# Nanobody mutations against a methylated-DNA-[protein]-cysteine S-methyltransferase DNA binding domain

The target was a methylated-DNA-[protein]-cysteine S-methyltransferase DNA binding domain-containing protein from Bacillota.

Target sequence: MNAFTKNAVEIIQSIPEGKVMTYGQIAALAGSPRGARQVVRILHSMSRKYKLCWHRVVSAQGKISIKDEEGYRLQIMLLQDEGVVVTNDGYVDLQQYGA

Starting nanobody and first reference, numbered sequentially: QVQLVESGGGVVQPGRSLRLSCAASGSISSFYRMGWYRQAPGKQRELVASISISTSRTNYADSVKGRFTISRDNSKNTMYLQMNSLKPEDTAVYYCYAPRPGGFPGERSNNGVYWGQGTQVTVSS

A model of the two together, with the target as the first chain:
């Protein structure tokens, strides 16, 4: 596991309940500000093994961007369970819920 | 595999109380949250309350804050919903649930939600 991947996993694991981060924010904190696509790949490959709270990761401007309809709805449920408001259009207010 | 079984529903007058129970079969120590949803006739299923397994941090729908209390007893693998000051608007089928997040969404992500079969609560004079 390279340093960027290790850092990204640790950052995702540290997102508090009721808070979110963006893919770009995680990439910047992990050492590569342009690595948002690599964060997506890390979530795909590592989430089950490391039990990553992927539901706390949103796209830019707080959008829930998962294309899979069941995954989209599950992310909303998991965020709402933690007290995070999600708009009808699938946005989370990053000023209020951003970590 | 986990099974969730609700009990404690019934018919009560407005202003009275009920206590719902959700007994889990199987280990819930690996779950991150459990809680209650409800569904009134003709409406979508809505969150009522949830509790973190590891931290006991709670969350409530605005419509029930101050009236309902979620709790759990780890020694009995049981979650409770104390429902005070019941209103006709609380009439619904109440479902115990436990989300089971798996991998990032996509093929073979193994995400799911365990649901109980529901218990009817009717608040009517």
């Amino acid at each position: 596991m390279n340093a960027f991947t290790k850092n990204a996993v640790e950052i995702i694991q540290s997102i508090p309940e009721g808070k979110v981060m963006t893919y770009g924010q995680i990439a910047a904190l992990a050492g590569s500000p342009r690595g948002a696509r690599q964060v997506v790949r890390i979530l795909h490959s590592m989430s089950r093994k490391y039990k990553l709270c992927w539901h706390r990761v949103v796209s830019a401007q707080g959008k829930i961007s998962i294309k899979d309809e069941e995954g989209y709805r599950l992310q909303i449920m998991l965020l709402q369970d933690e007290g995070v408001v999600v708009t009808n259009d699938g946005y989370v207010d990053l000023q209020q819920y951003g970590a | 595999q986990v099974q969730l079984v609700e009990s404690g529903g019934g018919v009560v007058q407005p202003g009275r109380s009920l206590r719902l129970s959700c007994a889990a079969s199987g280990s819930i120590s690996s779950f991150y949250r459990m809680g209650w949803y409800r569904q009134a006739p003709g409406k979508q299923r809505e969150l009522v309350a949830s509790i973190s397994i590891s931290t006991s941090r709670t969350n409530y729908a605005d419509s029930v804050k101050g009236r309902f209390t979620i709790s759990r007893d780890n020694s009995k693998n049981t979650m409770y919903l104390q429902m005070n000051s019941l209103k006709p608007e609380d009439t619904a089928v109440y479902y115990c649930y436990a989300p089971r997040p798996g991998g990032f969404p996509g093929e073979r992500s193994n995400n799911g939600v365990y649901w109980g079969q529901g218990t009817q609560v009717t608040v009517s004079s």

All structures and outcomes here were computed, and none was measured in an experiment.

## Trial 1: S52R/N111Y

The predicted binding verdict for S52R/N111Y was much worse, so the reference stayed. In CDR2, S52 had only grazed target E17. Arginine formed a salt bridge there but also came near the like charge of target R56, which may have offset it. In CDR3, Y111 lost the asparagine's contact with target L74, and binder G102 lost its backbone hydrogen bond to target W54.

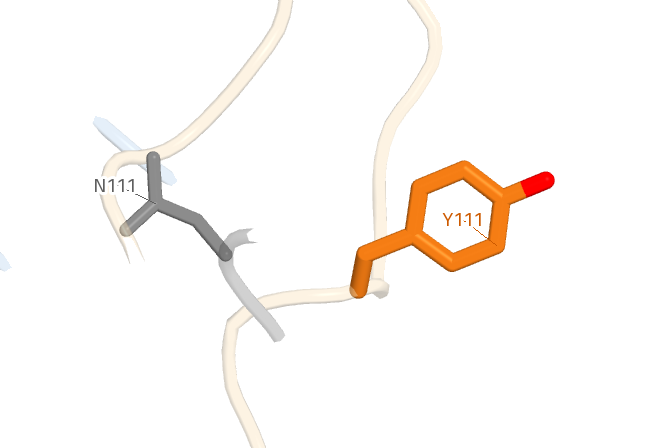
N111Y with the old binder overlaid on the new pose, old side chain gray and new orange; target residues, blue in close-ups, are too distant to appear. The close-ups each come from a single predicted structure, whose polar contacts are dashed; the text counts only contacts that most of the models share.

## Trial 2: R33K/S50D

R33K/S50D was compared with the reference, and its predicted binding was judged far worse. The variant could not be placed reliably and was dropped. R33 in CDR1 had formed a salt bridge with target E17, and both it and S50 in CDR2 had hydrogen-bonded to the backbone of target D81. Lysine may bridge those sites less well, and aspartate would bring negative charge to an acidic patch.

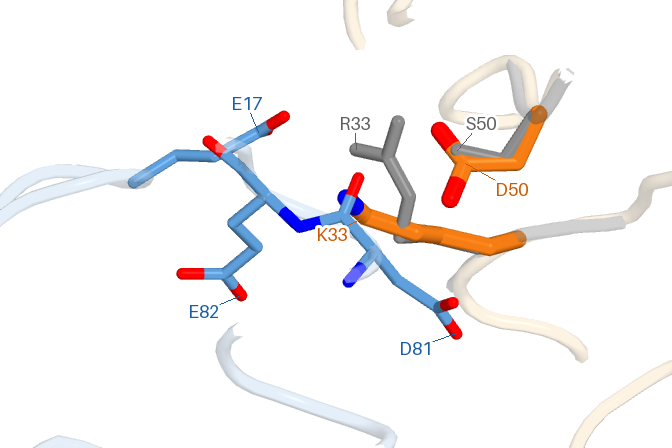
R33K/S50D overlaid on the reference pose, with target E17, D81 and E82.

## Trial 3: P105Q/N110Q

Under P105Q/N110Q, both in CDR3, predicted binding was worse, and the reference stood. P105 had nestled against target W54, I66 and G71, whereas glutamine kept only I66. Q110 turned a marginal contact with target R48 into a hydrogen bond. Losing proline's compact, rigid ring may have outweighed that gain.

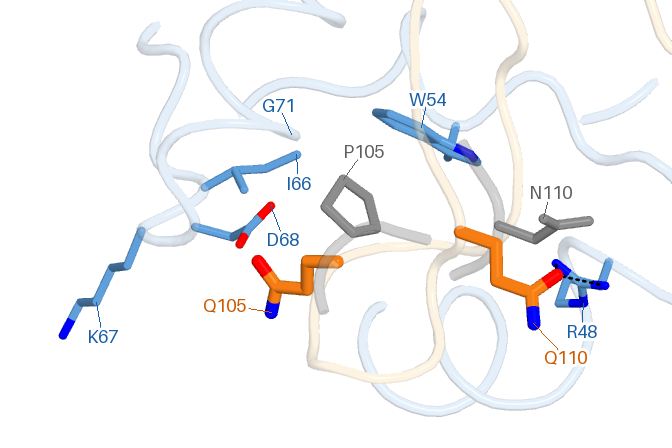
P105Q/N110Q with target R48, W54, I66 and G71.

## Trial 4: G103Y

One would expect G103Y to bind more weakly than the reference, and it was set aside. This CDR3 position kept its backbone hydrogen bond to target W54, and the new ring reached target L74. However, binder G102, F104 and N111 lost contacts with target W54, I66 and L74, respectively. The ring seemingly unsettled its neighbors, despite a new salt bridge from binder E107 to target R48.

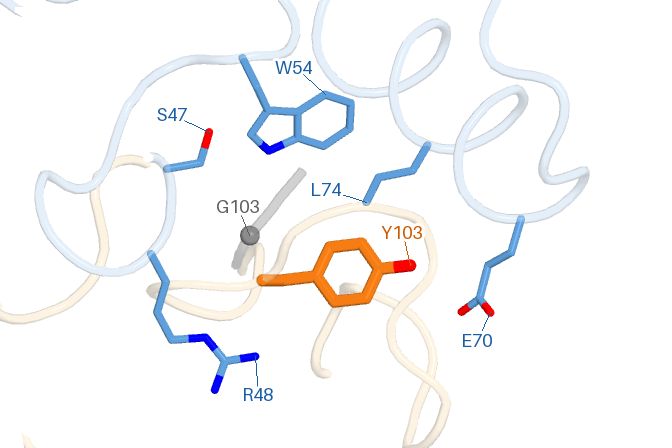
G103Y with target S47, R48, W54 and L74.

## Trial 5: Y32D/F104Y

Y32D/F104Y was predicted to leave the binder about as able to bind, and the reference was kept. In CDR1, aspartate gave up the tyrosine's contact with target L78 and hydrogen bond to target E82. In CDR3, Y104 still sat against target L43, H44, W54 and I66, and added a hydrogen bond to target Y23. Either both mutations mattered little or their effects cancelled.

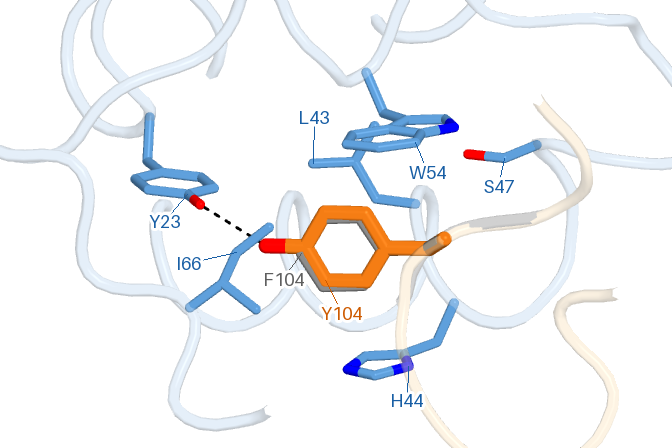
F104Y with target Y23, L43, H44, W54 and I66.

## Trial 6: R57Y

For R57Y, modelled binding was on par with that of the reference, which remained. This CDR2 residue traded a hydrogen bond to the backbone of target E17 for packing against the same residue. Binder N59 also gained a hydrogen bond to the backbone of target D81. A positive charge at 57 appeared dispensable.

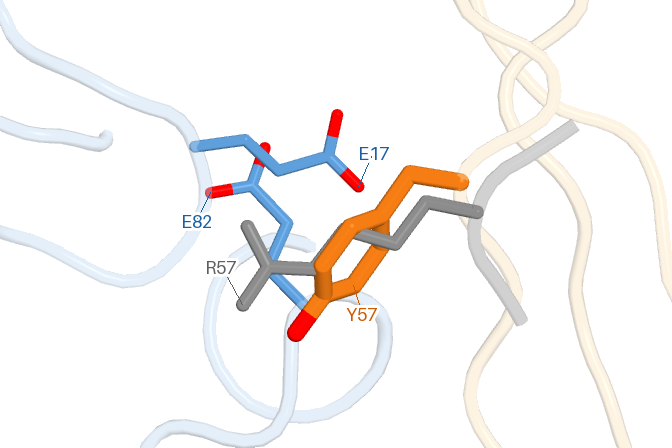
R57Y with target E17 and E82.

## Trial 7: R33K/G103T/S109A

The predicted verdict for R33K/G103T/S109A was much worse binding, and it was discarded. Without a dependable model of the complex, its contacts were unknown. Previously, R33 had engaged target E17 and D81, while the CDR3 backbone at G103 and S109 had hydrogen-bonded to target W54 and R48. R33K was shared with trial 2, making it a suspect, though it was never tested alone.

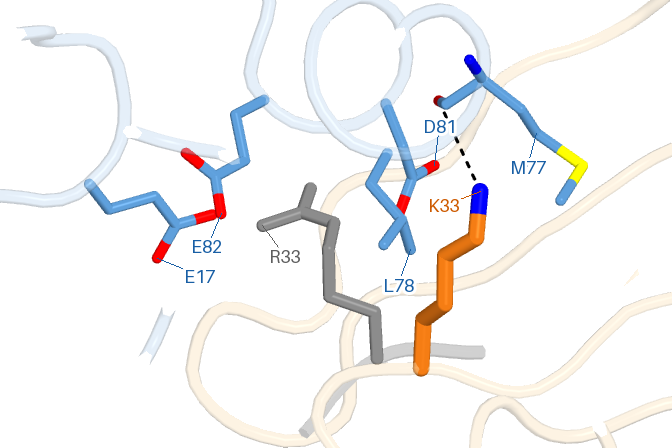
R33K with target E17, D81 and E82.

## Trial 8: Y32E/P105I/N110I

Y32E/P105I/N110I was judged far worse than the reference in predicted binding and was not kept. Its position on the target was uncertain. Glutamate put a negative charge where Y32 had bonded to target E82, and isoleucine replaced the proline lying against target W54, I66 and G71. Either could have hurt, while N110 had little contact to lose.

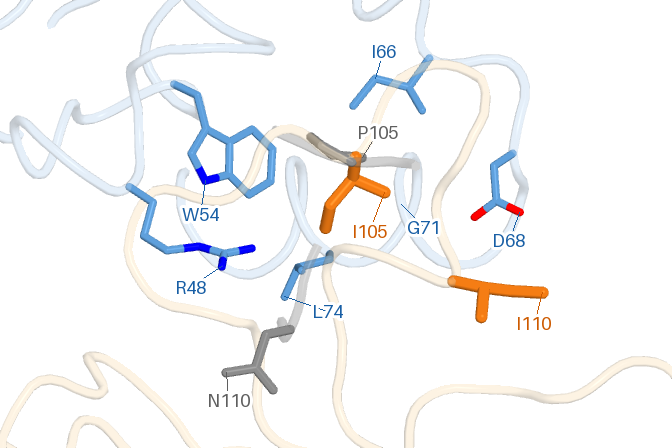
P105I/N110I with target R48, W54, I66 and G71.

## Trial 9: P99K

Under P99K in CDR3, computed binding was worse, leaving the reference unchanged. Lysine kept the proline's contact with target L78 and added a salt bridge to target D81. However, binder R33 stopped packing against D81, and binder Y32 shifted from target L78 to C53. The new charge may have disturbed an already well-occupied site.

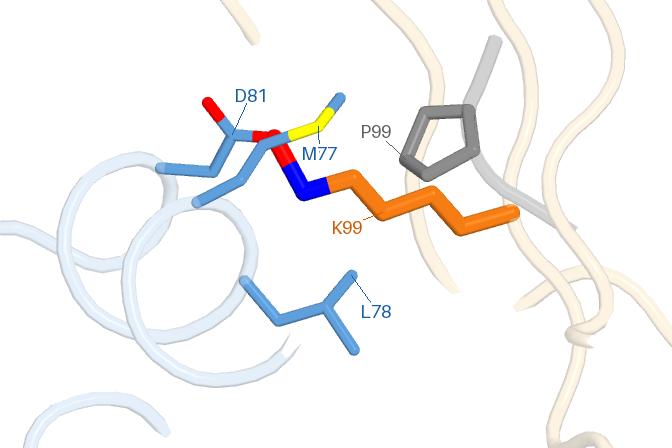
P99K with target M77, L78 and D81.

## Trial 10: Y32L/R100Y

One would expect Y32L/R100Y to bind more tightly, and it became the reference. L32 rested against target C53, a reasonable nonpolar match, replacing the tyrosine's contacts with target L78 and E82. Neither residue at CDR3 position 100 touched the target consistently. Binder P101 gained contact with target W54, and binder N59 a hydrogen bond to the backbone of target D81. The two mutations' contributions could not be separated.

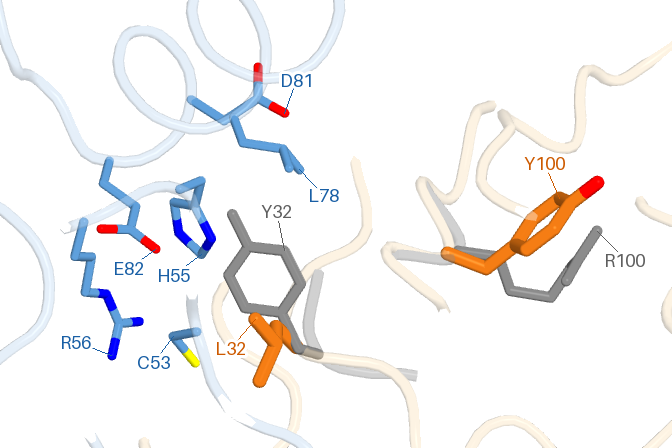
Y32L/R100Y with target C53, L78 and E82.

## Trial 11: N59R/F104I/V113P

N59R/F104I/V113P was predicted to leave the binder far less able to bind, and the reference held. No trustworthy pose emerged. N59 in CDR2 had hydrogen-bonded to the backbone of target Q80 and D81, F104 had occupied the patch around target W54, and V113 in CDR3 had touched target M77. Isoleucine probably filled that patch less well, but three sites changed at once.

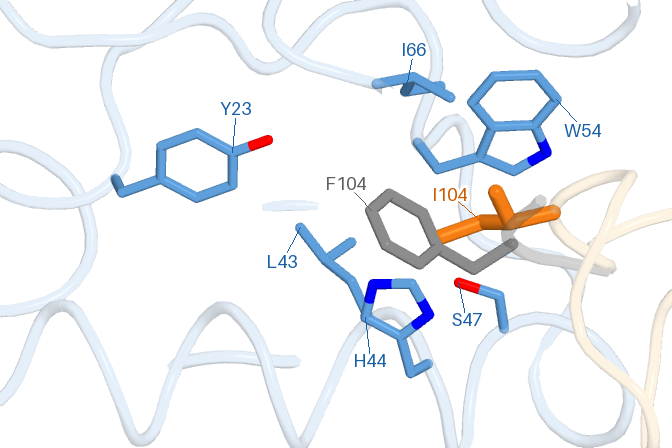
F104I with target L43, H44, W54 and I66.

## Trial 12: G103Y/F104Y

For G103Y/F104Y, modelled binding was weaker than that of the reference, so neither mutation was retained. Y103 kept the backbone hydrogen bond to target W54 without adding contacts, and Y104 lost the phenylalanine's contact with target I66. Binder P101 and W115 also left target W54 and M77, respectively. New polar contacts from binder R33 and G102 apparently did not compensate.

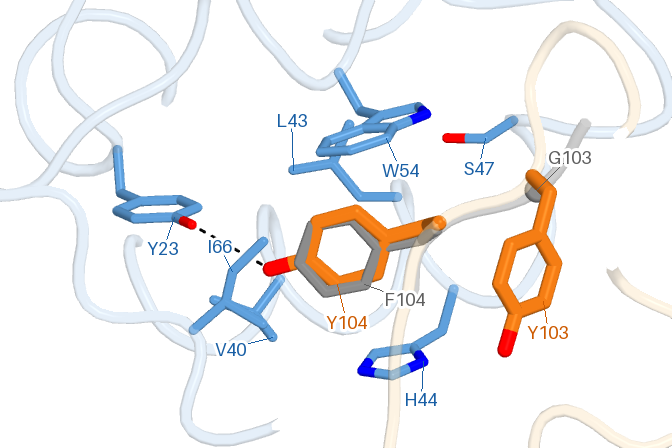
G103Y/F104Y with target L43, H44, W54 and I66.

## Trial 13: G103Y

The predicted verdict for G103Y alone, now on the Y32L/R100Y reference, was much worse binding, and it was dropped. The backbone hydrogen bond to target W54 persisted, but the ring found no partner. Binder P101 moved from target W54 to K51, and binder G102 gained a backbone hydrogen bond with target R48. These shifts did not explain so large a decline.

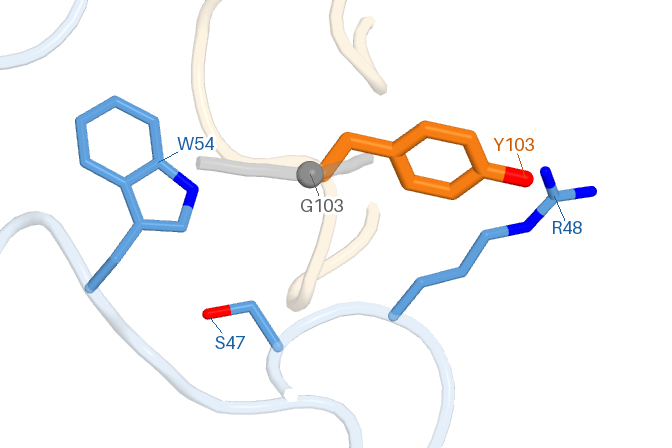
G103Y with target S47, R48 and W54.

## Trial 14: S50R/F104Q/R108Y

S50R/F104Q/R108Y was compared with the reference, judged far worse in predicted binding and discarded. The complex could not be modelled with confidence. A long arginine replaced the serine bonded to the backbone of target D81, and a polar glutamine replaced the ring against target L43 and W54. R108 in CDR3 had bonded to target R48 through its backbone, so the first two mutations seemed likelier causes.

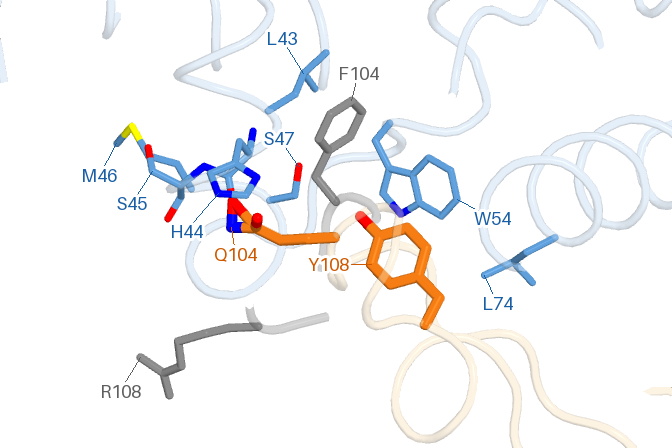
F104Q/R108Y with target L43, H44, S47 and W54.

## Trial 15: P99Y/G103Y/N111D

Under P99Y/G103Y/N111D, predicted binding was better, and this variant became the reference. Y99 kept the contact with target L78 and added a hydrogen bond to target W54. Y103 retained its backbone bond to W54 and now lay against target R48, hydrogen-bonding to it too. D111 touched target L74 as asparagine had, while binder Y100 gained contacts with target K51. Since G103Y alone had fared poorly, its companions may have helped the loop accommodate it or outweighed its cost.

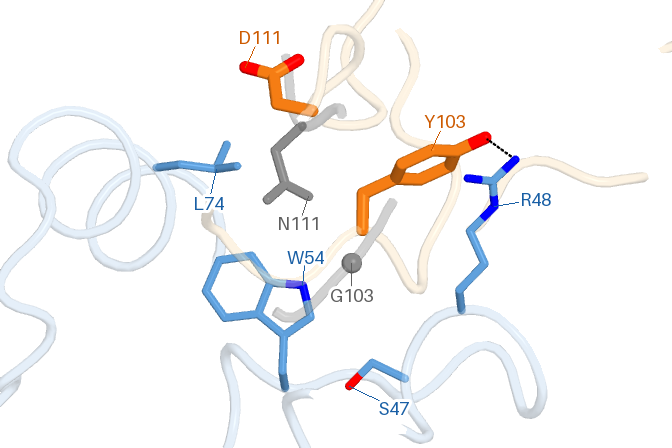
G103Y/N111D with target S47, R48, W54 and L74.

## Trial 16: T55Y

One would expect T55Y to bind far more weakly, and the reference was kept. T55 in CDR2 had hydrogen-bonded to target E17, whereas tyrosine made no lasting target contact. The short threonine presumably placed its hydroxyl where the longer ring could not. A regained bond from binder R57 to the backbone of target E17 did not make up the loss.

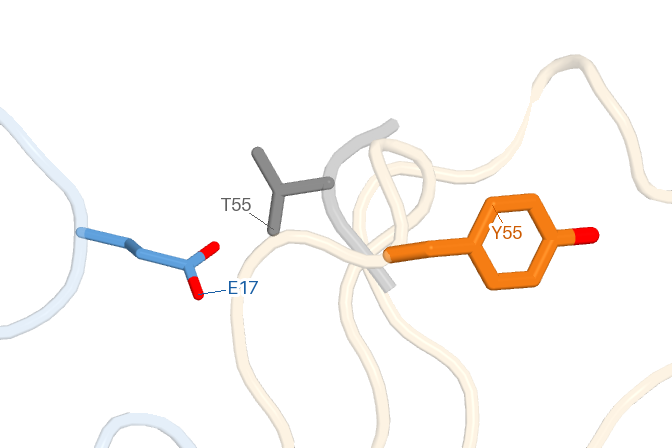
T55Y with target E17.

## Trial 17: Y100M

Y100M was predicted to leave the binder better able to bind, and it became the reference. Y100 had leaned against target K51 and hydrogen-bonded to it, while methionine made no persistent target contact. The only contact gained was a hydrogen bond from binder R57 to the backbone of target E17. The contacts did not account well for the improvement.

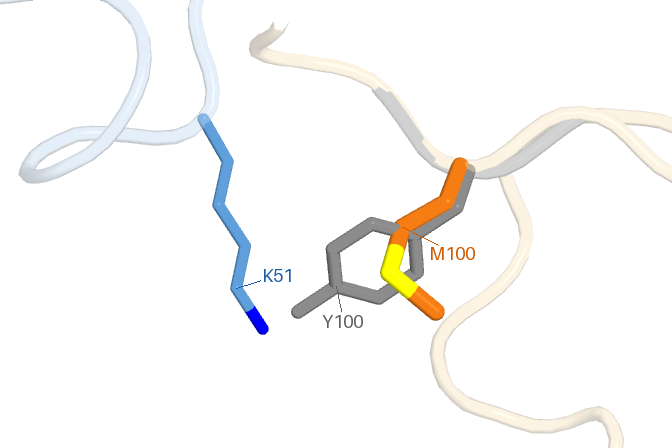
Y100M with target K51.

## Trial 18: N59L/Y103E

For N59L/Y103E, modelled binding was far weaker than that of the reference, which stayed. L59 touched target D81 but could not reproduce the asparagine's hydrogen bonds to the backbone of target Q80 and D81. Binder R57 also lost its bond to target E17. E103 kept the backbone bond to target W54 and added a salt bridge to target R48. The lost CDR2 bonds were a plausible cause, though neither mutation was isolated.

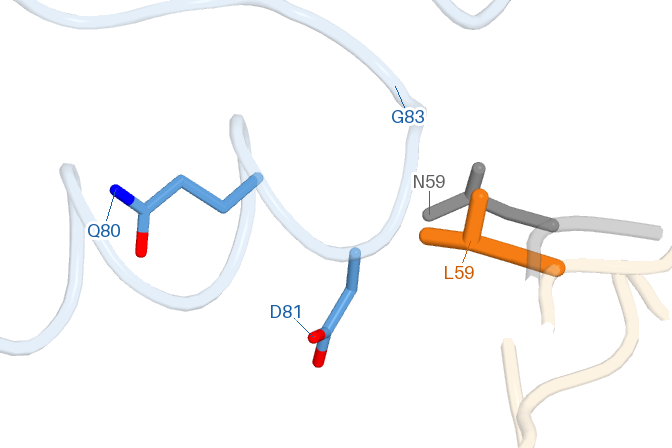
N59L with target Q80, D81 and G83.

## Trial 19: F104Y

The predicted binding verdict for F104Y was steady, and the reference was retained. Tyrosine met target L43, H44 and W54 just as phenylalanine had. The hydrogen bond to target Y23 seen in trial 5 was absent, suggesting that the ring mattered more than the hydroxyl.

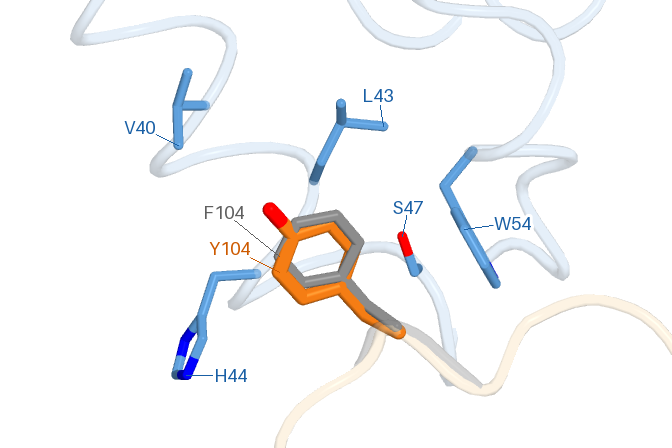
F104Y with target L43, H44 and W54.

## Overall best design

The best design came from trial 17 and carried Y32L/P99Y/R100M/G103Y/N111D. It had a confidently modelled interface and was predicted to bind far better than the starting nanobody.

Final sequence: QVQLVESGGGVVQPGRSLRLSCAASGSISSFLRMGWYRQAPGKQRELVASISISTSRTNYADSVKGRFTISRDNSKNTMYLQMNSLKPEDTAVYYCYAYMPGYFPGERSNDGVYWGQGTQVTVSS

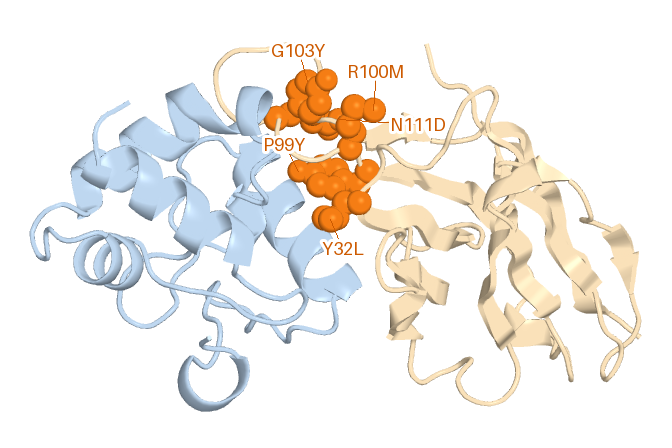
The final complex, target pale blue and binder pale orange, with side chains that differ from the start as orange spheres.

## What the target wants from a binder

At the acidic patch of target E17 and D81, the predictions favored well-placed hydrogen-bonding side chains. Binder R33 spanned both residues, S52 and T55 bonded to E17, and S50 and N59 bonded to the backbone around D81. Framework Y37 and CDR3 Y97 also hydrogen-bonded to D81 while resting against target M77. Position 57 accepted arginine or tyrosine.

Around target L43, H44, W54 and I66, they favored an aromatic ring at binder 104, either phenylalanine or tyrosine, followed by proline at 105. The backbone at binder 103 bonded to target W54, and tyrosine there was favored only alongside Y99 and D111. Leucine at 32 and methionine at 100 were also in the favored design, though the latter needed no direct contact.

The predictions argued against bulk at binder 55 and against variants that replaced R33, S50, N59 or P105 or removed the ring at 104, although only T55Y among these was tested alone. They also cautioned against adding salt bridges at the expense of existing contacts: variants with new ones at binder 52, 99 and 103 all had weaker predicted binding.